# Designing a minibinder against bacterial HU

The target was the bacterial DNA-binding protein HU.

Target sequence: MKKLDFIKALANQLSMGQDVTGKFLDGAISLISSELKKGEEINITWFGVFKVSNRAARNGINPKTKEAIKIPASKSPAFKAWKTFKEAIK

Starting binder sequence: SSRLLRKFKKFVNKIVKESKPKYKKKLKRLKKKLKYYKKKNTKKAKKIVKKLKKKIKFSKRTLKNLDKLKENSPALFLVILAFIRQNA

Predicted starting complex, target first:
Amino acid sequence: MKKLDFIKALANQLSMGQDVTGKFLDGAISLISSELKKGEEINITWFGVFKVSNRAARNGINPKTKEAIKIPASKSPAFKAWKTFKEAIK
Amino acid sequence: SSRLLRKFKKFVNKIVKESKPKYKKKLKRLKKKLKYYKKKNTKKAKKIVKKLKKKIKFSKRTLKNLDKLKENSPALFLVILAFIRQNA
Repeated sequence: MKKLDFIKALANQLSMGQDVTGKFLDGAISLISSELKKGEEINITWFGVFKVSNRAARNGINPKTKEAIKIPASKSPAFKAWKTFKEAIK
Repeated sequence: SSRLLRKFKKFVNKIVKESKPKYKKKLKRLKKKLKYYKKKNTKKAKKIVKKLKKKIKFSKRTLKNLDKLKENSPALFLVILAFIRQNA
């Protein structure tokens, strides 16, 4: 589902304009993003946890040169659903 | 999580506070246009009146629902989280 399609569906559910509905969606995403950027986890009771997943640095091989390379550590956003939410959507 | 919900509620209140005057002003302009075109006796004006009535009804409903959102911001946040989860 694309963002615009979600905004249309949400606006219909709320019986409101798409412009203001889009602002609510953008604000929620921005709030989650800013909390994760601060290193905060977002634990929503009965729903799940938004967090940052840290990938450790590791060794690899450049497939072109066959030389050993170091793959740097990285961060990615992650979500872990609570058991209650997983069961709600089965 | 209650801290995050409070932050989101403040955000919703800000958007409602900013959006209500804009919709009230839009409603005023639409009502003035409706008055003007209601005086005309042409097929084109009657079509415009019909469109204006629909826009006025939609603007009134948006204003009413903005007030409701100040009270239901936790529910709105959960709906948005479900959207984010579905796209992960």

All structures and binding outcomes here are computational predictions, and none was measured in an assay.

## The two binder helices

Step 1 introduced F58L+L69V, and the predicted effect on binding was favorable. In the binder's second helix, Phe58 had lain against target Met16 and Gly17, while Leu69 had touched target Met16 and Phe24. The smaller Leu58 kept only Met16, and Val69 only Phe24. Losing contacts does not explain a gain, and neither mutation could be credited alone. Both were carried forward.

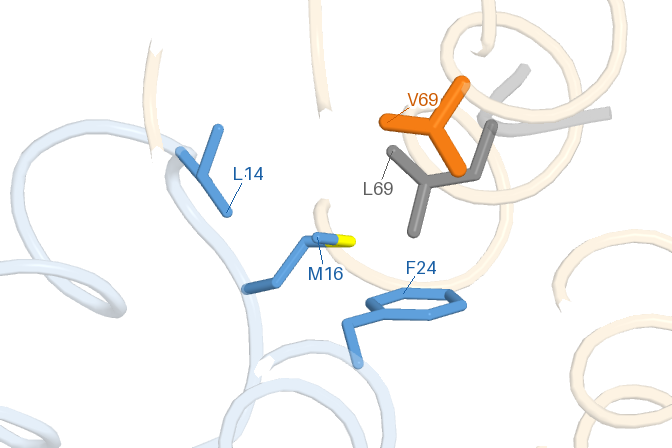
L69V beside target Leu14, Met16 and Phe24, with the old side chain gray, the new one orange and target residues blue. Here and below, any dashes link polar atoms that lie close in one sampled model; the text goes by what most predictions agree on, which may be fewer bonds.

In step 2, applying L4F left predicted binding about flat. Leu4, in the binder's first helix, touched target Leu31 and Ile42, and the ring extended that reach to Ile32 and Glu35. Leucine apparently covered this hydrophobic patch well enough, and it stayed.

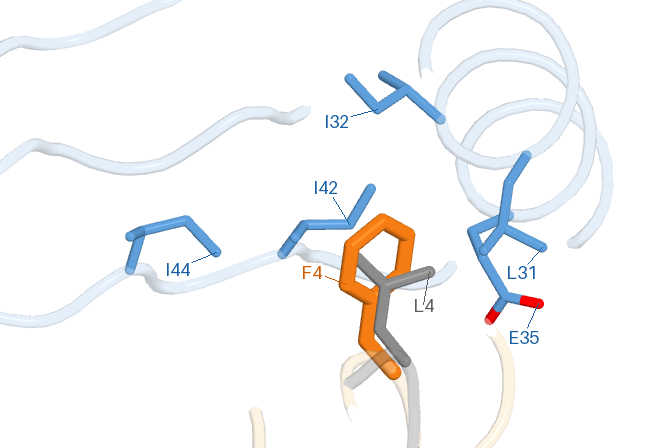
L4F with target Leu31, Ile32, Glu35, Ile42 and Ile44.

Step 3 tried A82V, which in silico did not appreciably alter affinity. Binder Ala82, late in the second helix, met target Phe85, and valine also reached Phe47. The extra nonpolar contact brought no clear benefit, so alanine remained.

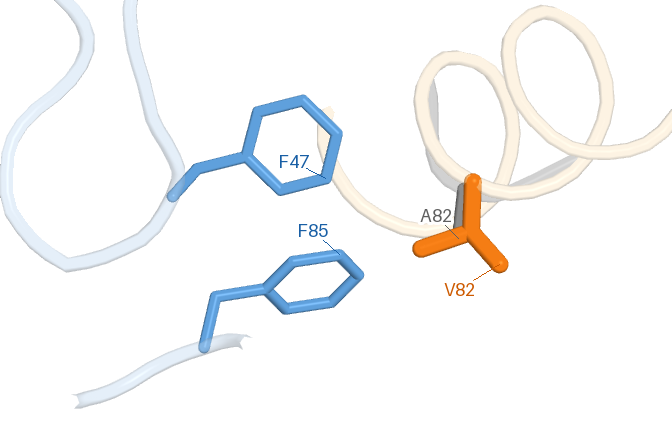
A82V with target Phe47 and Phe85.

With I15N+L78N in step 4, the design fell below the running best in predicted binding and was set aside. Binder Asn15 still touched target Lys23 and Phe24, but put a polar amide where isoleucine had offered hydrocarbon. Asn78 gave up leucine's faint contact with target Ile44 and Phe47, and binder Ile84 lost target Leu25. Poorer hydrophobic packing was a plausible cause, though either mutation could have been responsible.

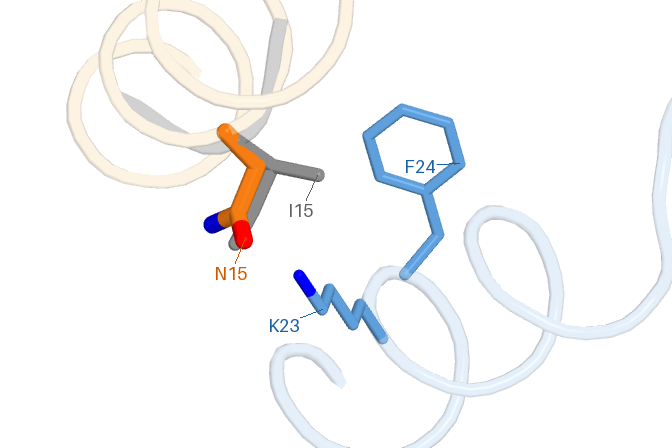
I15N with target Lys23 and Phe24, the old binder overlaid on the new pose.

Step 5, N65Q+L78V, had no clear effect on modelled binding and was not kept. Binder Asn65 hydrogen-bonded to the backbone of target Leu14 and Ser15 and rested against Met16. The longer glutamine retained the bond to Leu14 and touched the other two residues. Binder Val78 made no lasting target contact, a hint that this position contributed little.

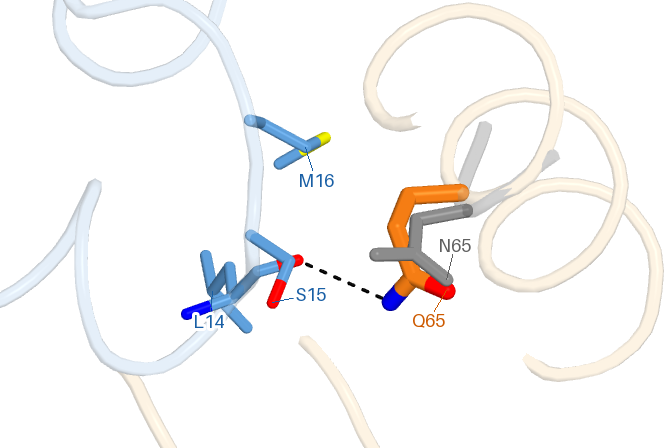
N65Q with target Leu14, Ser15 and Met16.

## Around target Leu31

When K7F+F8I was applied in step 6, predicted binding dropped sharply, and the pair was discarded. Binder Lys7 had touched target Leu31 and formed a salt bridge with Glu35, despite lying near the like-charged Lys38. Binder Phe8 had covered target Ala28 and Leu31. The mutant could not be placed reliably on the target, so its contacts were unknown. Losing the charge, losing the ring at position 8 or adding bulk at position 7 could each have mattered.

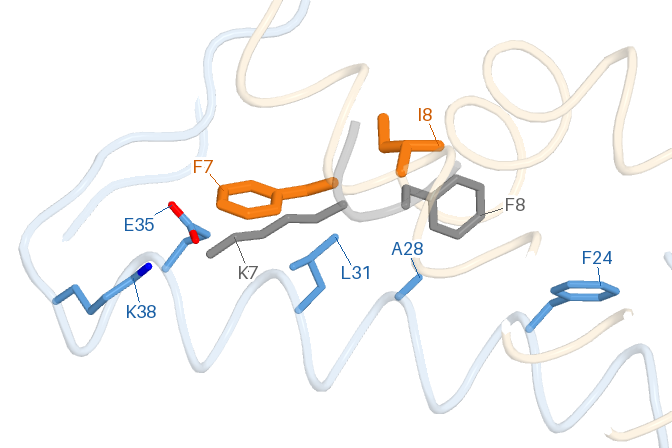
K7F+F8I with target Phe24, Ala28, Leu31, Glu35 and Lys38.

Step 7 tested K7T+L78M, which left computed affinity about the same and was not adopted. Binder Thr7 still touched target Leu31, but lost both the Glu35 salt bridge and the repulsive approach to Lys38. Binder Met78 sat more firmly against target Ile44 and Phe47. Unless methionine masked a loss, the salt bridge was dispensable, making its removal an unlikely sole explanation for step 6.

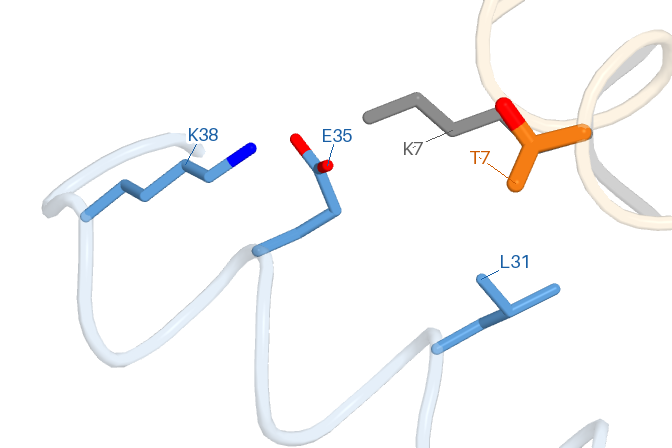
K7T with target Leu31, Glu35 and Lys38.

With L4F+L66Q in step 8, the design was predicted to bind about as well as the running best, which stood. Binder Phe4 again added target Ile32 and Glu35. Gln66 only grazed target Met16, whereas leucine had rested on Met16 and Phe24. Elsewhere, binder Ser1 gained a backbone hydrogen bond with target Asn43, Val69 reached Met16, and Phe11 lost Phe24. These shifts may have offset one another.

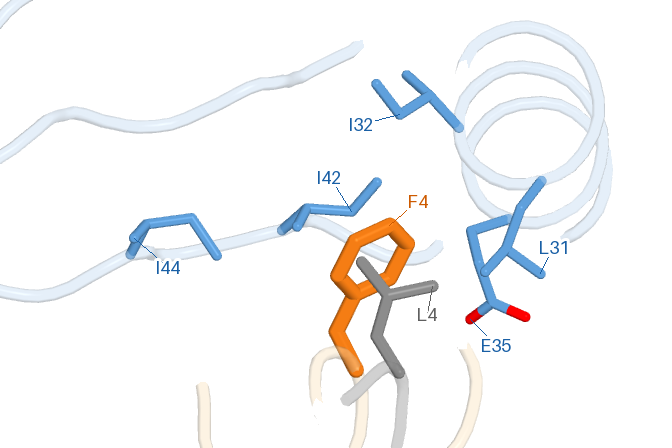
L4F with target Leu31, Ile32, Glu35, Ile42 and Ile44.

## The target's N-terminus and helical face

Step 9 brought in L66F+F83W, a favorable change for predicted binding. Binder Phe83 had touched target Phe6, Ala9, Leu10 and Gln13. Tryptophan kept Phe6, exchanged the others for Lys3 and Leu25, and hydrogen-bonded to the backbone of Met1. Its indole offers a broad nonpolar face and an NH donor that phenylalanine lacks, which may have suited this site.

Meanwhile, binder Phe66 touched only target Met16, and Val69 gained Leu14 and Met16. The gain could not be assigned to one mutation, and both entered the running best.

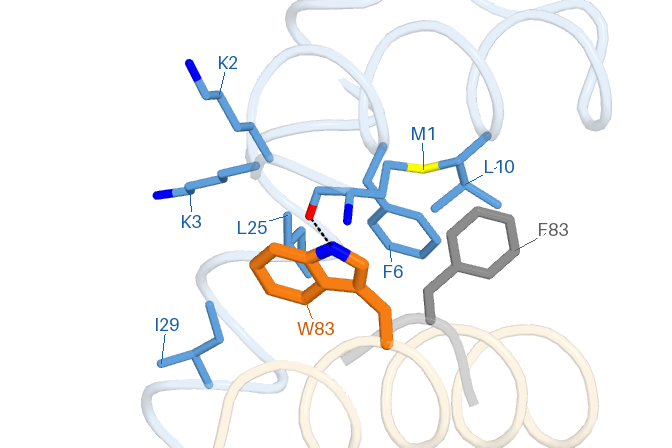
F83W with target Met1, Lys2, Lys3, Phe6, Leu10, Leu25 and Ile29.

In step 10, F11I raised predicted binding and was kept. Binder Phe11 by then touched only target Gly27. Isoleucine retained that contact and added Leu31, while binder Val16 gained target Phe24. Glycine lets a neighboring helix come close, so a more compact side chain may have seated the binder's first helix better.

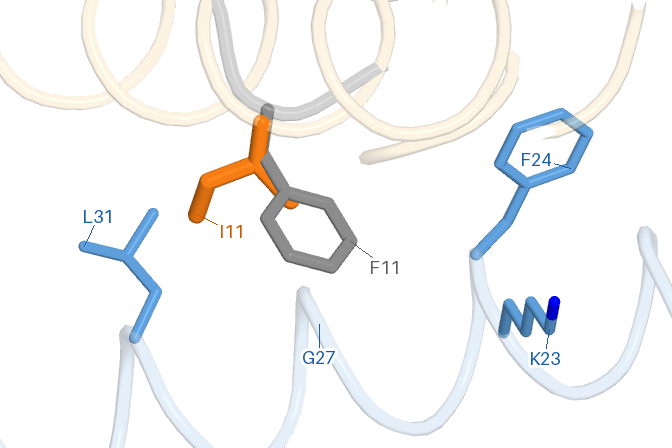
F11I with target Lys23, Phe24, Gly27 and Leu31.

## From the target's strands to its Ser15 loop

In silico, step 11's T42S+R85N made little difference to affinity and was not retained. Binder position 42, in a loop, made no stable target contact with either residue. Binder Arg85 had lain along target Phe50, Phe79 and Phe85, whereas the shorter asparagine reached only Phe79. That broad aromatic contact therefore seemed dispensable.

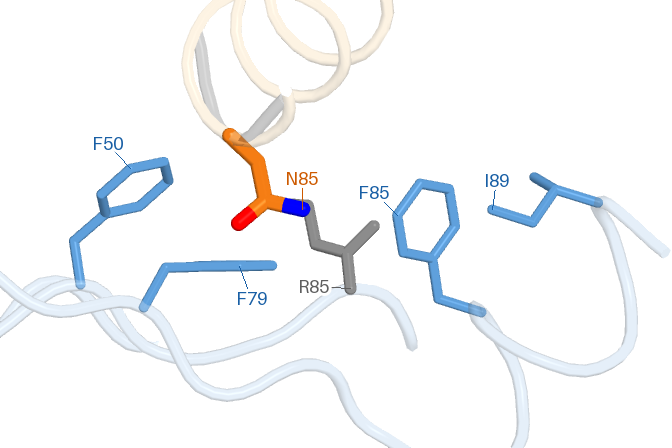
R85N with target Phe50, Phe79, Phe85 and Ile89.

With I15V+F66L in step 12, the design slipped below the running best in predicted binding and was dropped. Binder Val15 still met target Lys23 and Phe24, and the restored Leu66 still met Met16. Both side chains were smaller and may have packed less fully, but the unchanged partners did not reveal which mattered.

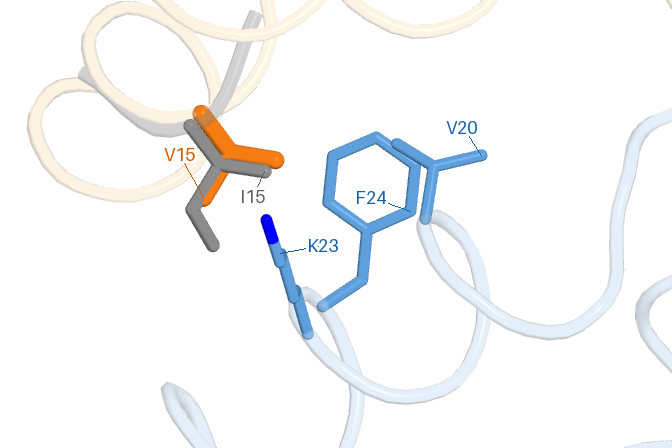
I15V with target Val20, Lys23 and Phe24.

Step 13, R61L, had essentially no effect on computed binding, so arginine stayed. Both side chains only brushed target Ser15, although binder Leu58 gained contact with Met16. At this edge of the interface, charge appeared unimportant.

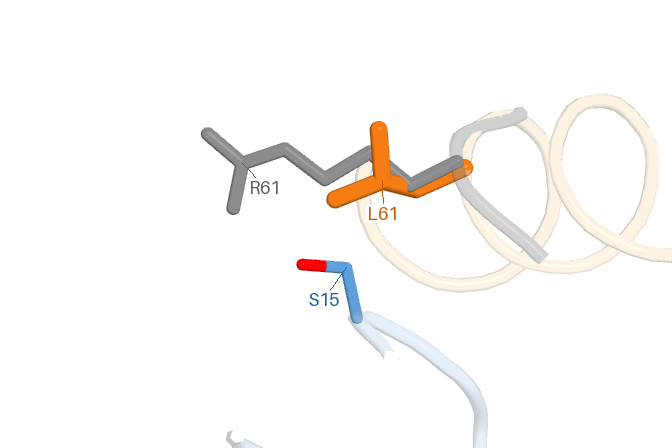
R61L with target Ser15.

## Along the binder's second helix

Applying I15T+L78P in step 14 lowered predicted binding, and the pair was rejected. Binder Thr15 kept target Lys23 and Phe24 with a smaller, more polar side chain. Pro78 had no persistent target contact. Nearby, binder Phe77 lost target Ala28 and Leu31, and Ile80 lost Ala28, which Ile84 picked up. Proline lacks the backbone NH that a helix uses, so it may have distorted this stretch, though threonine could also have contributed.

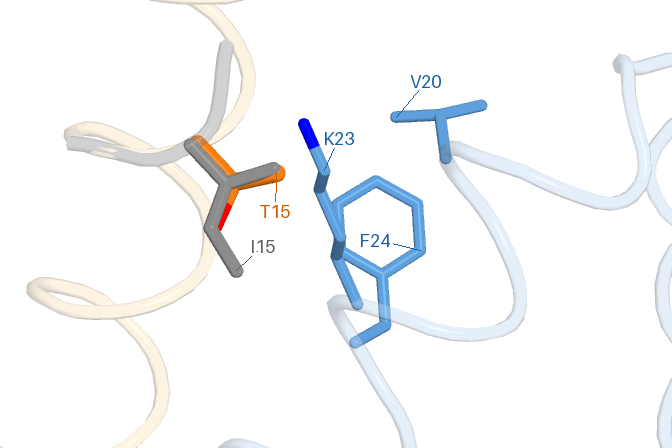
I15T with target Val20, Lys23 and Phe24.

In step 15, L78Q alone left modelled affinity about the same and was not kept. Binder Gln78 gave up leucine's marginal contact with target Ile44 and Phe47 at no evident cost. This tolerance of an amide pointed toward I15N as the cause in step 4, although asparagine also suits helices less well than glutamine.

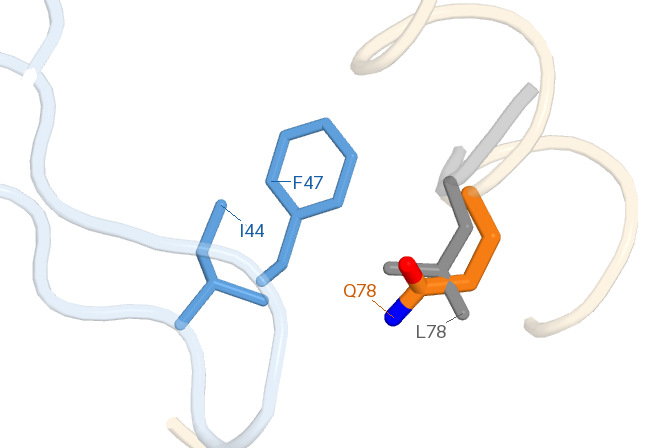
L78Q with target Ile44 and Phe47.

With K26R+L78Q in step 16, predicted binding was level with the running best, which again stood. Binder Lys26, in the first helix, had made no regular target contact, whereas arginine formed a salt bridge with target Asp19. Binder Gln78 skimmed target Ile44. The new ion pair brought no clear gain, perhaps because water competes well for exposed charges.

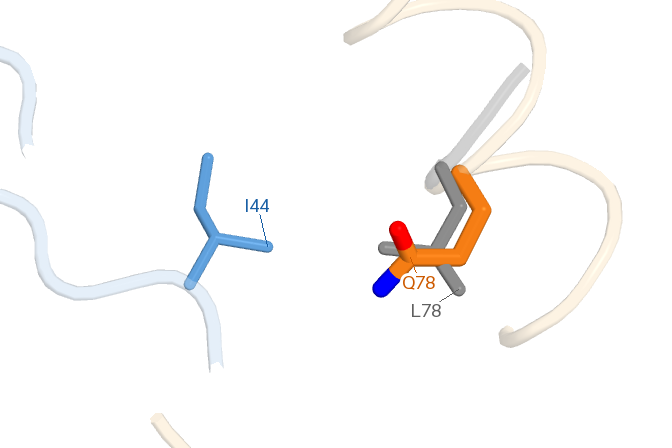
L78Q with target Ile44.

Step 17 tested W83I, which was unfavorable for predicted binding, so tryptophan stayed. Binder Ile83 kept target Phe6 but lost Lys3, Leu25 and the hydrogen bond to Met1. Binder Val79 and Ile84 also lost target Phe6 and Ile29, respectively. This single mutation supported a role for the indole, without separating its size from its hydrogen bond.

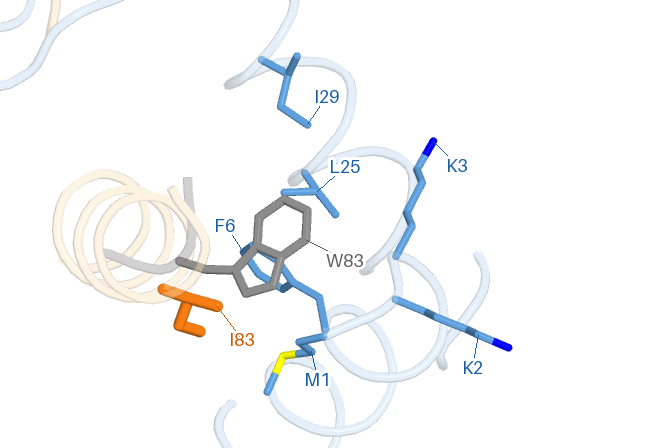
W83I with target Met1, Lys2, Lys3, Phe6, Leu25 and Ile29.

## The interface as a whole

The best design came from step 10 and carried F11I+F58L+L66F+L69V+F83W. It was predicted to bind far better than the starting design, with a confidently modelled interface.

Final binder sequence: SSRLLRKFKKIVNKIVKESKPKYKKKLKRLKKKLKYYKKKNTKKAKKIVKKLKKKIKLSKRTLKNFDKVKENSPALFLVILAWIRQNA

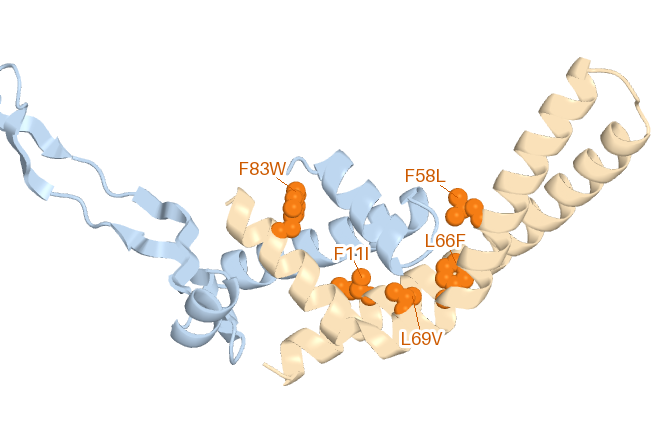
The final complex, with the target pale blue, the binder pale orange and side chains that differ from the start as orange spheres.

The predictions favored broad hydrophobic coverage by both binder helices. Single mutations supported isoleucine over phenylalanine at binder position 11, against target Gly27 and Leu31, and tryptophan over isoleucine at position 83, beside the target's N-terminus. Paired mutations suggested keeping binder Ile15 against target Phe24, Phe8 against Ala28, and the combination of Leu58, Phe66 and Val69 around the target's Met16 loop. Binder Phe77, Ile80 and Leu81 formed much of the remaining nonpolar contact, but were never varied.

Extra bulk at binder positions 4 and 82 and a salt bridge from position 26 offered no clear predicted gain, while positions 61, 78 and 85 tolerated quite different side chains. The predictions argued against K7F+F8I above all, and against replacing Trp83 with a smaller aliphatic residue. Less directly, they also disfavored smaller or polar residues at position 15 and proline within the second helix.